# A nanobody against a bacterial SnoaL-like domain

The surface this nanobody covered combined greasy helical side chains, a more polar stretch of strands, and a loop carrying a phenylalanine. It belonged to a bacterial SnoaL-like domain-containing protein.

Target sequence: MARATAENNGPLSRIVVRYADMMERLVAKAKENGFTAADWEPLAELVAVDEFKRVGCFREVMSWSEYTAFLTGWACSTAFASTLRRITEVPGLVYYEIEERHTREGQLTVVDTLSVFEFNKAGKLCKLNVYLQREL

Starting nanobody: EVQLVESGGGLVQPGGSLRLSCTTSTSLSLLKSMGWYRQAPGKQRELVASIRYDDRTNYADSMKGRFTISRDNARNTVFLEMNNLTTEDTAVYYCNAKMSVFSGVLDDYWGQGTQVTVSS

Structure prediction before any mutation:
């Protein structure tokens, strides 16, 4: 994974790299019996869970608990991998550009995304905006 | 998971009207779109109408002017008003919801269907 080089961008970039690595590992683990929304707890340690908002590519807004509940279903049915294109850190924000590869029932879907990770004063992820590079 | 429950189907005379309802277990604000599809015996499932998160609607050409899709976010419900029904509208009508959990990859959710029969 080319994400290891990106850790040198700054302290928030290191958190994003950890988050992305954990996400892929947990998605792989989700195929095991007994996986539930509670299994996302290692990610929750990086997140200000009570104030967290995820804004998706259709402007839908999810709390952390809503997001992890839906992620559980998605992760059980989908193999996920990504390639880092660029990571940019400014005060309080990380711009994370990737190619995403999703495989479901043998069908591959490839999309390019920009994720904007916003951090609070405690250094916890509090907002995640996802922008999709394709026609909706 | 997104659960969908249809109601409002039944037997109606040609020229009559029906209103279908679909209630979801999930806030409509989390969905990319809601829609109605139908399937007549021996035919493929076809779009009837859809309504997006931004209230834009899409109708199959043969339904324009006769059918209206709408939603009530407070009740997590989508409606299909069907007017000037003909025997060619006889089908099972299915509610559909589309959601993206991760990026732009869409998941479809379907109801069990409600029968609409137009006959004299």
């Amino acid at each position: 994974m080319a994400r290891a080089t990106a850790e040198n961008n700054g302290p928030l970039s290191r958190i994003v790299v950890r988050y992305a690595d954990m996400m892929e590992r947990l998605v792989a683990k989700a195929k095991e019996n007994g996986f539930t929304a509670a299994d996302w707890e290692p990610l929750a340690e990086l997140v200000a869970v009570d104030e967290f908002k995820r804004v998706g590519c259709f402007r839908e807004v999810m709390s952390w608990s809503e997001y992890t509940a839906f992620l559980t279903g998605w992760a059980c049915s989908t193999a996920f991998a990504s390639t880092l294109r660029r990571i940019t850190e400014v005060p309080g924000l990380v711009y994370y550009e990737i190619e995403e590869r999703h495989t479901r029932e043998g069908q591959l879907t490839v999309v390019d995304t920009l994720s904007v990770f916003e951090f609070n004063k405690a250094g916890k992820l509090c907002k995640l905006n996802v922008y999709l590079q394709r026609e909706l | 998971e997104v659960q969908l429950v249809e109601s409002g189907g039944g037997l109606v005379q040609p020229g009559g009207s029906l209103r279908l309802s679909c209630t979801t277990s999930t806030s409509l604000s989390l969905l990319k779109s809601m829609g109605w599809y139908r399937q007549a015996p021996g035919k493929q499932r076809e779009l009837v109408a859809s309504i997006r998160y931004d209230d834009r609607t899409n109708y199959a050409d043969s339904m324009k002017g006769r059918f209206t899709i709408s939603r009530d976010n407070a009740r997590n419900t989508v409606f299909l008003e069907m007017n000037n029904l003909t025997t060619e509208d006889t089908a099972v009508y299915y509610c559909n919801a589309k959601m993206s959990v991760f990026s732009g990859v869409l998941d479809d959710y379907w109801g069990q269907g409600t029968q609409v029969t137009v006959s004299s």

Nothing here was measured: every structure and every outcome was computed. Residues were numbered sequentially along each chain, without an antibody numbering scheme. Each mutant was built on the best design so far, called the reference, and compared with it. Substitutions were always in the binder.

## The CDR3 tip and its neighbours

With threonine in place of Ser100 and tryptophan in place of Phe102, the binder's predicted hold loosened sharply. Phe102 had nestled among the target's Met23, Leu71, Trp74, Phe80 and Glu100, and Ser100 had rested on target Phe58. The larger indole may have overfilled that pocket, but the mutant had no reliable placement to inspect.

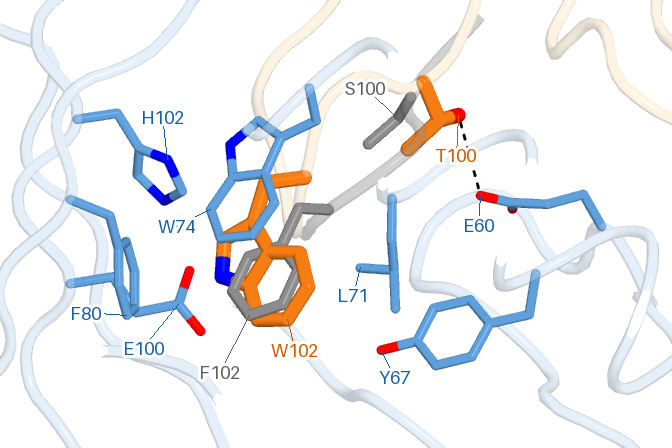
Trp102 and Thr100 near target Leu71, Trp74 and Phe80, with old side chains gray, new ones orange and target residues blue. Here and below, any dashes link polar atoms that lie close in one sampled model; a bond that most other predictions lack is treated as absent in the text.

My read on phenylalanine in place of Tyr53 and aspartate in place of Ser103 was a probable loss in predicted affinity. Ser103 had hydrogen-bonded to target Glu100. Aspartate formed a salt bridge with target Arg54 but sat close to Glu100, a likely source of repulsion. The whole binder shifted, and Phe53 left target Phe58 for Arg59, Glu60 and Val61.

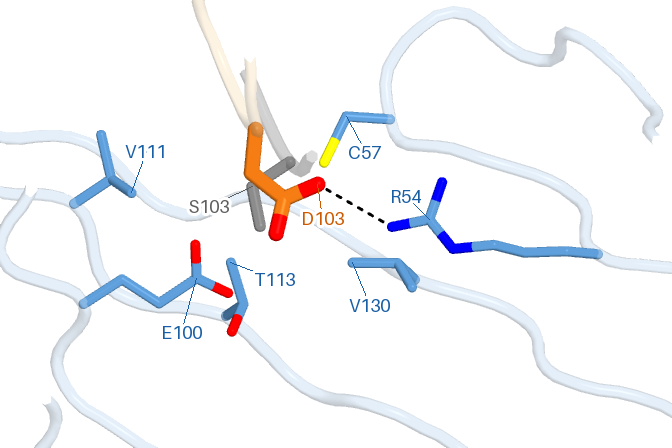
Asp103 with target Arg54, Cys57 and Glu100.

For tyrosine in place of Lys32, proline in place of Val101 and threonine in place of Asp107, the computed verdict was improved binding. Tyr32 kept the contact with target Phe58, now ring against ring. Pro101 stayed on target Phe70 and Trp74, leaving Leu71, and may have stiffened CDR3. Thr107 gave up a salt bridge to target Arg104. No single substitution could claim the gain, and all three entered the reference.

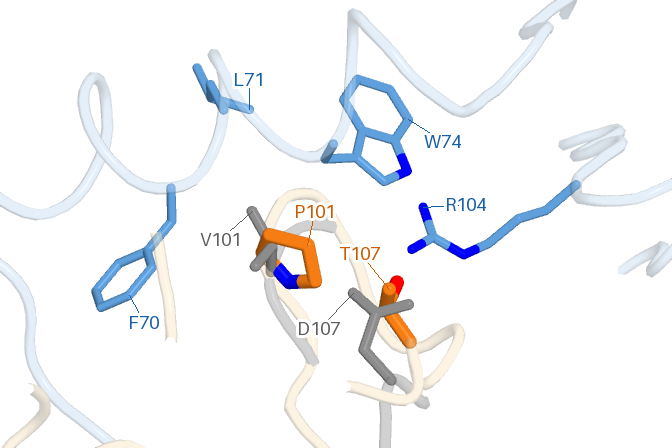
Pro101 and Thr107 with target Phe70, Trp74 and Arg104.

When the reference received valine in place of Pro101, methionine in place of Phe102 and glutamate in place of Thr107, predicted binding held steady. Val101 regained target Leu71 as Met102 lost it, and Glu107 restored the salt bridge to target Arg104. Gains and losses may have cancelled, and the reference stood.

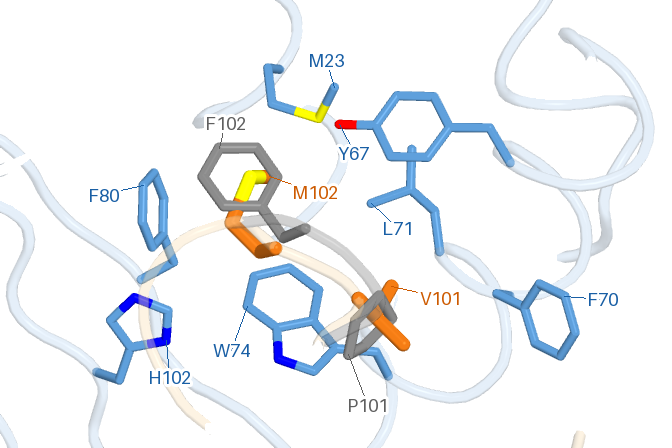
Met102 and Val101 among target Met23, Phe70, Leu71 and Trp74.

## CDR1 and the helical face

Once serine stood in place of Thr26, proline in place of Leu30 and valine in place of Pro101, the modelled grip was far looser. All three original residues had touched target Phe70, and no dependable complex emerged without them. Val101 had been tolerated before, so suspicion fell on CDR1, where proline could have distorted the backbone.

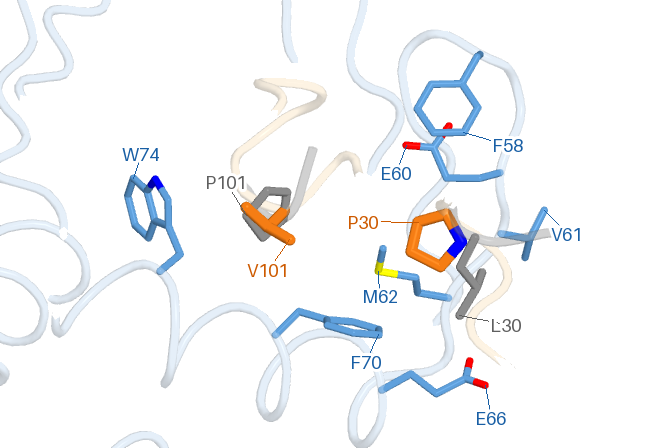
Pro30 and Val101 overlaid on the reference pose, near target Met62, Phe70 and Trp74.

With just asparagine in place of Leu30, the predicted hold weakened greatly. Asparagine still touched target Phe70, as leucine had, and also reached Met62. Both neighbours were hydrophobic, so the amide probably gave up water without finding a hydrogen-bond partner.

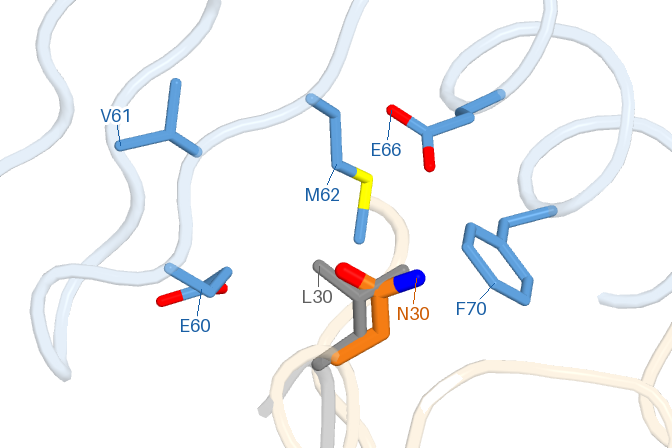
Asn30 beside target Met62 and Phe70.

## The hydrophobic pocket and the Phe58 loop

I read methionine in place of Phe102 and glutamine in place of Thr107 as a likely loss in computed affinity. Met102 reached target His102 but lost Leu71 and Glu100, while Gln107 leaned on target Trp74 and Arg104. Flexible methionine may have filled the pocket less well than a ring, this time without Val101 or a salt bridge to compensate.

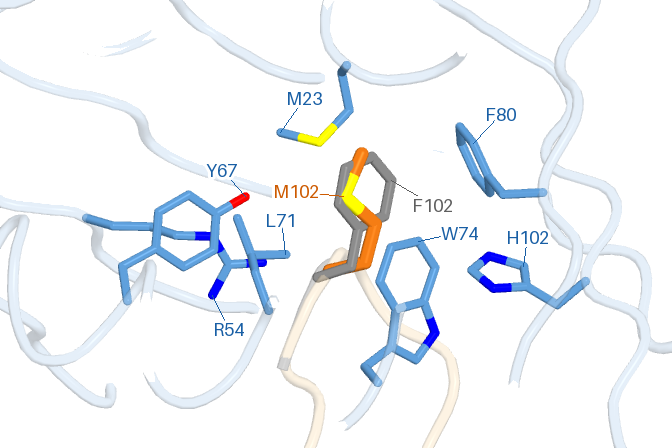
Met102 among target Met23, Trp74, Phe80 and His102.

The predicted verdict on histidine in place of Ser100, tyrosine in place of Phe102 and leucine in place of Gly104 was much worse binding. Ser100 and Gly104 had only grazed the target, while Phe102 had occupied the pocket. Every substitution added bulk, and crowding seemed plausible, though the mutant could not be placed with confidence.

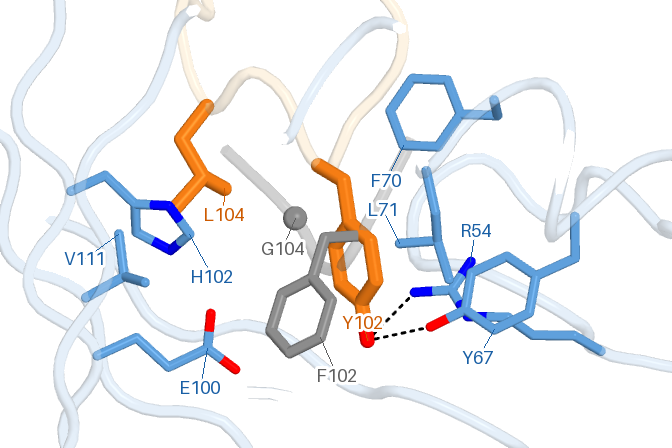
Tyr102 and Leu104 near target Tyr67, Leu71, Glu100 and Val111.

When leucine alone was put in place of Tyr53, modelled binding declined steeply. Tyrosine had lain against target Phe58, which leucine hardly reached. A new hydrogen bond from binder Ser103 to target His102 and a contact from binder Leu106 to Phe58 did not make up the difference. Reach appeared to matter here more than greasiness.

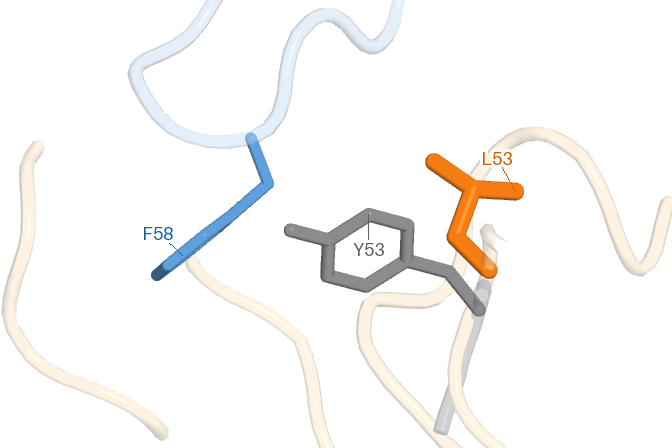
Leu53 beside target Phe58.

Once isoleucine went in place of Tyr32 and arginine in place of Phe102, the binder was expected to grip far more loosely. The pair removed one ring from target Phe58 and another from the pocket, and no credible pose remained. Burying a positive charge among mostly hydrophobic residues was probably costly, though its effect was not isolated.

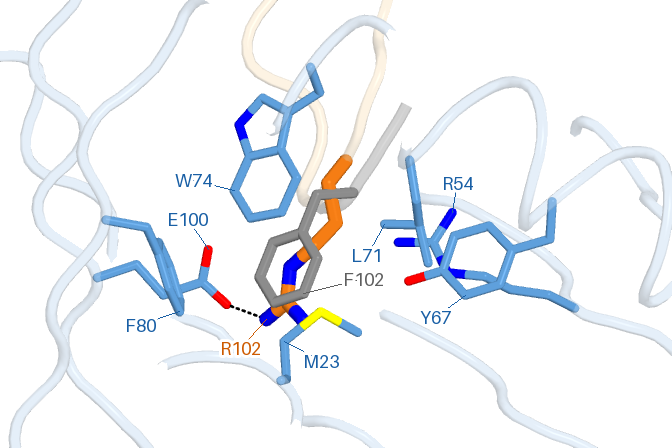
Arg102 near target Met23, Leu71, Trp74 and Phe80.

Given glutamine in place of Tyr53 and isoleucine in place of Thr107, the predicted hold stayed about the same. Glutamine, longer than leucine, preserved the contact with target Phe58, and Ile107 settled against target Arg104, which threonine had only brushed. A ring at binder position 53 was apparently dispensable in this pairing, but neither substitution was kept.

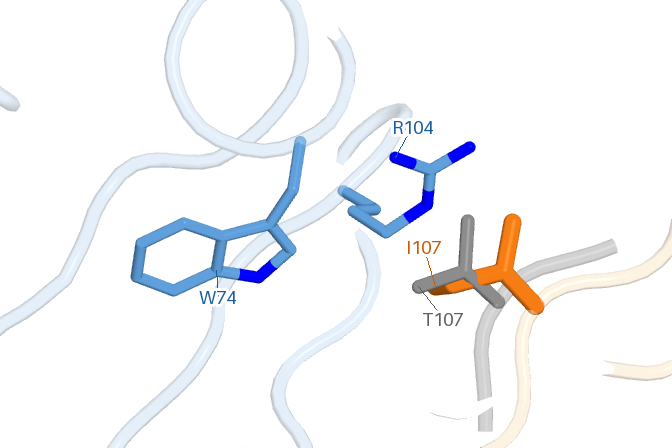
Ile107 beside target Trp74 and Arg104.

## Around the target's Phe70

My reading of tryptophan in place of Thr26 and phenylalanine in place of Asp108 was a large drop in predicted affinity. Trp26 kept threonine's contact with target Phe70 and added Ala69. Phe108 made a backbone hydrogen bond to target Arg104, which aspartate had scarcely touched. These extra contacts did not explain the loss.

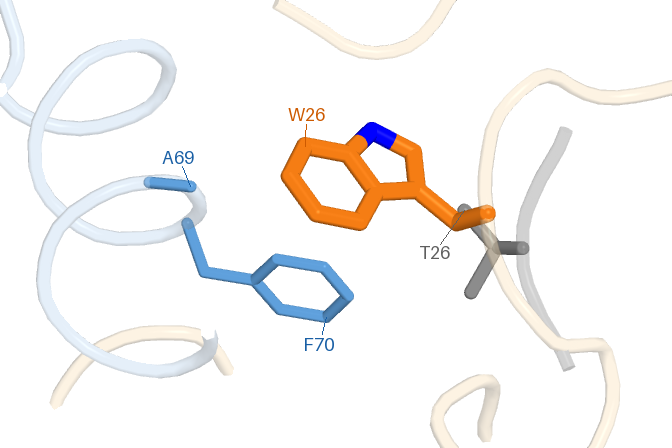
Trp26 against target Ala69 and Phe70.

For tryptophan in place of Tyr53, phenylalanine in place of Pro101 and glutamate in place of Val105, the computed verdict was far poorer binding. No trustworthy pose was found. The substitutions enlarged the residues facing target Phe58 and Phe70, and put a charge where valine had packed against target His102, Thr109 and Val111. Any of them could have been responsible.

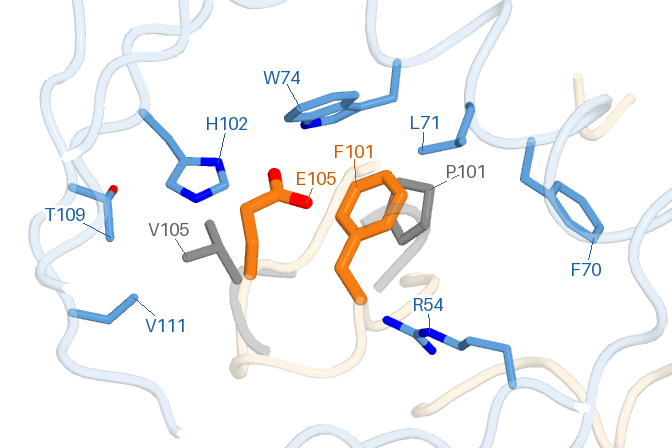
Phe101 and Glu105 overlaid on the reference pose, near target Phe70, Trp74, His102 and Val111.

When phenylalanine was introduced in place of Leu30, predicted binding improved. Leucine had packed only against target Phe70, whereas the ring spanned Met62, Glu66 and Phe70. Asparagine had also reached Met62, so the benefit probably came from covering this patch with a broad nonpolar surface. Phe30 joined the reference.

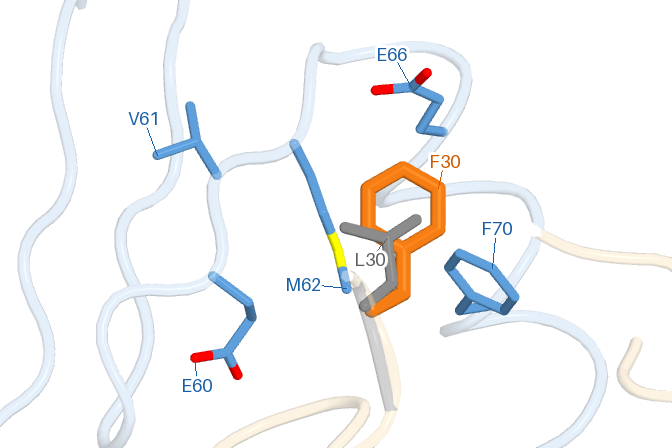
Phe30 against target Met62, Glu66 and Phe70.

## The CDR3 turn and the target's strands

Once the binder had isoleucine in place of Leu31, arginine in place of Ser100 and phenylalanine in place of Gly104, its modelled grip became much weaker. The original residues had made only glancing contacts, and the mutant yielded no convincing complex. The two large CDR3 side chains may simply have lacked room.

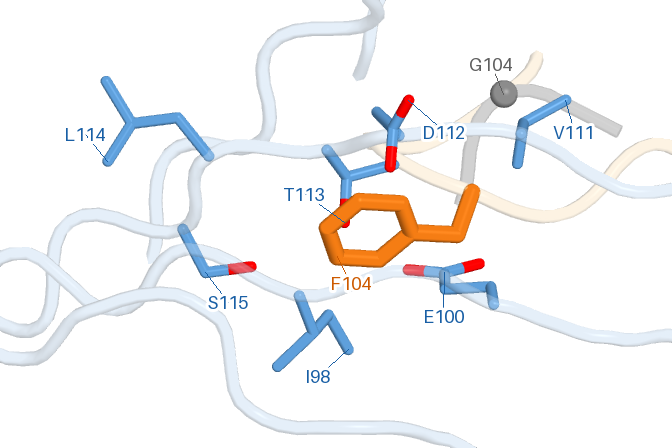
Phe104 overlaid on the reference pose, near target Glu100, Val111 and Thr113.

With only isoleucine in place of Gly104, the predicted hold slackened severely. Glycine had skimmed target Cys57 and Leu132. Isoleucine packed against Leu132 and Val111, but binder Val105 lost its own contact with Val111. Together with the leucine and phenylalanine mutants, this suggested that the turn needed glycine's small size or backbone freedom.

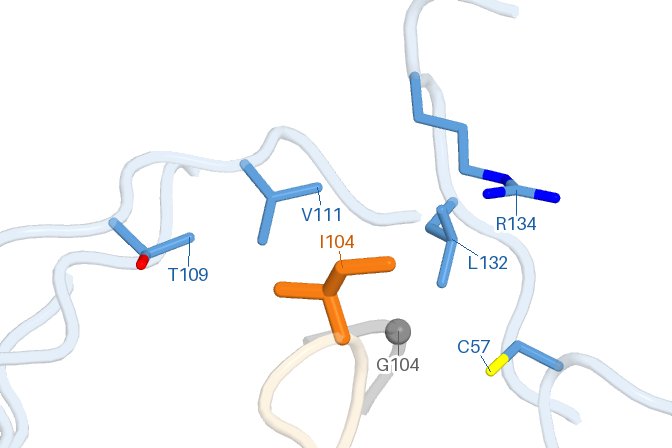
Ile104 beside target Val111 and Leu132.

I read alanine in place of Ser100 and glycine in place of Ser103 as a probable gain in computed affinity. Ala100, like serine, hardly touched the target. Ser103's hydrogen bond to target Glu100 gave way to one from the backbone of binder Gly104. Gly103 took over a backbone hydrogen bond to target Arg54 from Phe102, which also lost contact with Glu100. A more pliable turn may have fitted the strands better, though the substitutions were not tested separately. Both were carried forward.

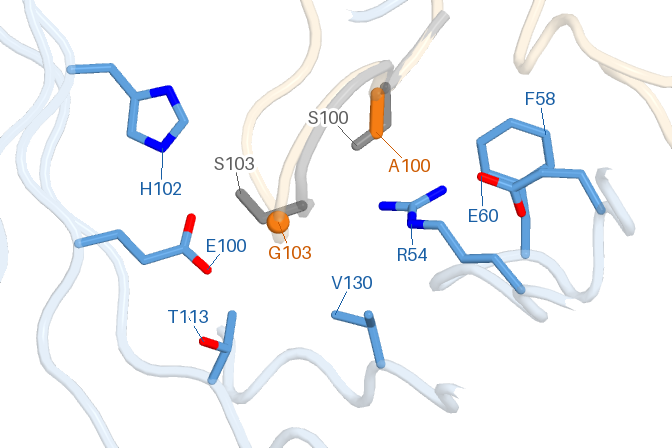
Gly103 and Ala100 near target Arg54, Phe58 and Glu100.

The modelled verdict on proline in place of Phe102, lysine in place of Gly103 and serine in place of Asp108 was greatly worsened binding. Pro102 touched target Tyr67, Leu71 and Trp74 but lost Met23 and Phe80. Lys103 lay against target Trp74, Phe80, Glu100 and His102, probably a poor stand-in for the missing ring. Ser108 gained a backbone hydrogen bond to target Arg104, while binder Val2 and Pro101 came away from target Phe70.

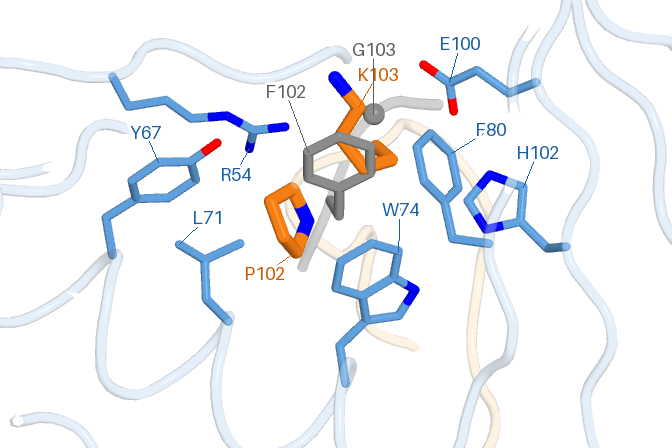
Pro102 and Lys103 among target Leu71, Trp74, Phe80 and Glu100.

## What this surface wanted

The best design carried Phe30, Tyr32, Ala100, Pro101, Gly103 and Thr107. It had a confidently modelled interface and was predicted to bind far better than the starting nanobody.

Final nanobody: EVQLVESGGGLVQPGGSLRLSCTTSTSLSFLYSMGWYRQAPGKQRELVASIRYDDRTNYADSMKGRFTISRDNARNTVFLEMNNLTTEDTAVYYCNAKMAPFGGVLTDYWGQGTQVTVSS

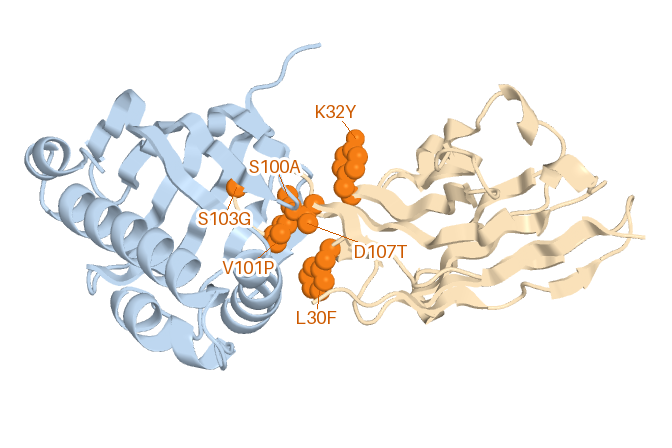
The final complex, with the target pale blue, the binder pale orange and side chains that differ from the start as orange spheres.

The predictions favored phenylalanine at binder position 102, in the pocket formed by target Met23, Leu71, Trp74 and Phe80. No mutant that replaced it came out ahead, though all carried other substitutions. Target Phe70 was best served by a broad hydrophobic ring at binder position 30, supported by Val2, Thr26, Met99 and Pro101. Target Phe58 was paired with binder Tyr32 and a side chain at position 53 long enough to reach it.

Along the strands, the models preferred a small residue at binder position 100 and glycines at 103 and 104, whose backbones hydrogen-bonded to target Arg54 and Glu100. Binder Val105 covered target His102, Thr109 and Val111, while position 107 seemed permissive and needed no salt bridge.

The predictions argued against bulk in the CDR3 turn, charge in the hydrophobic pocket, an acid beside target Glu100, asparagine at binder position 30 and leucine at 53. They rewarded side chains that suited their surroundings, and extra contacts alone were a poor guide.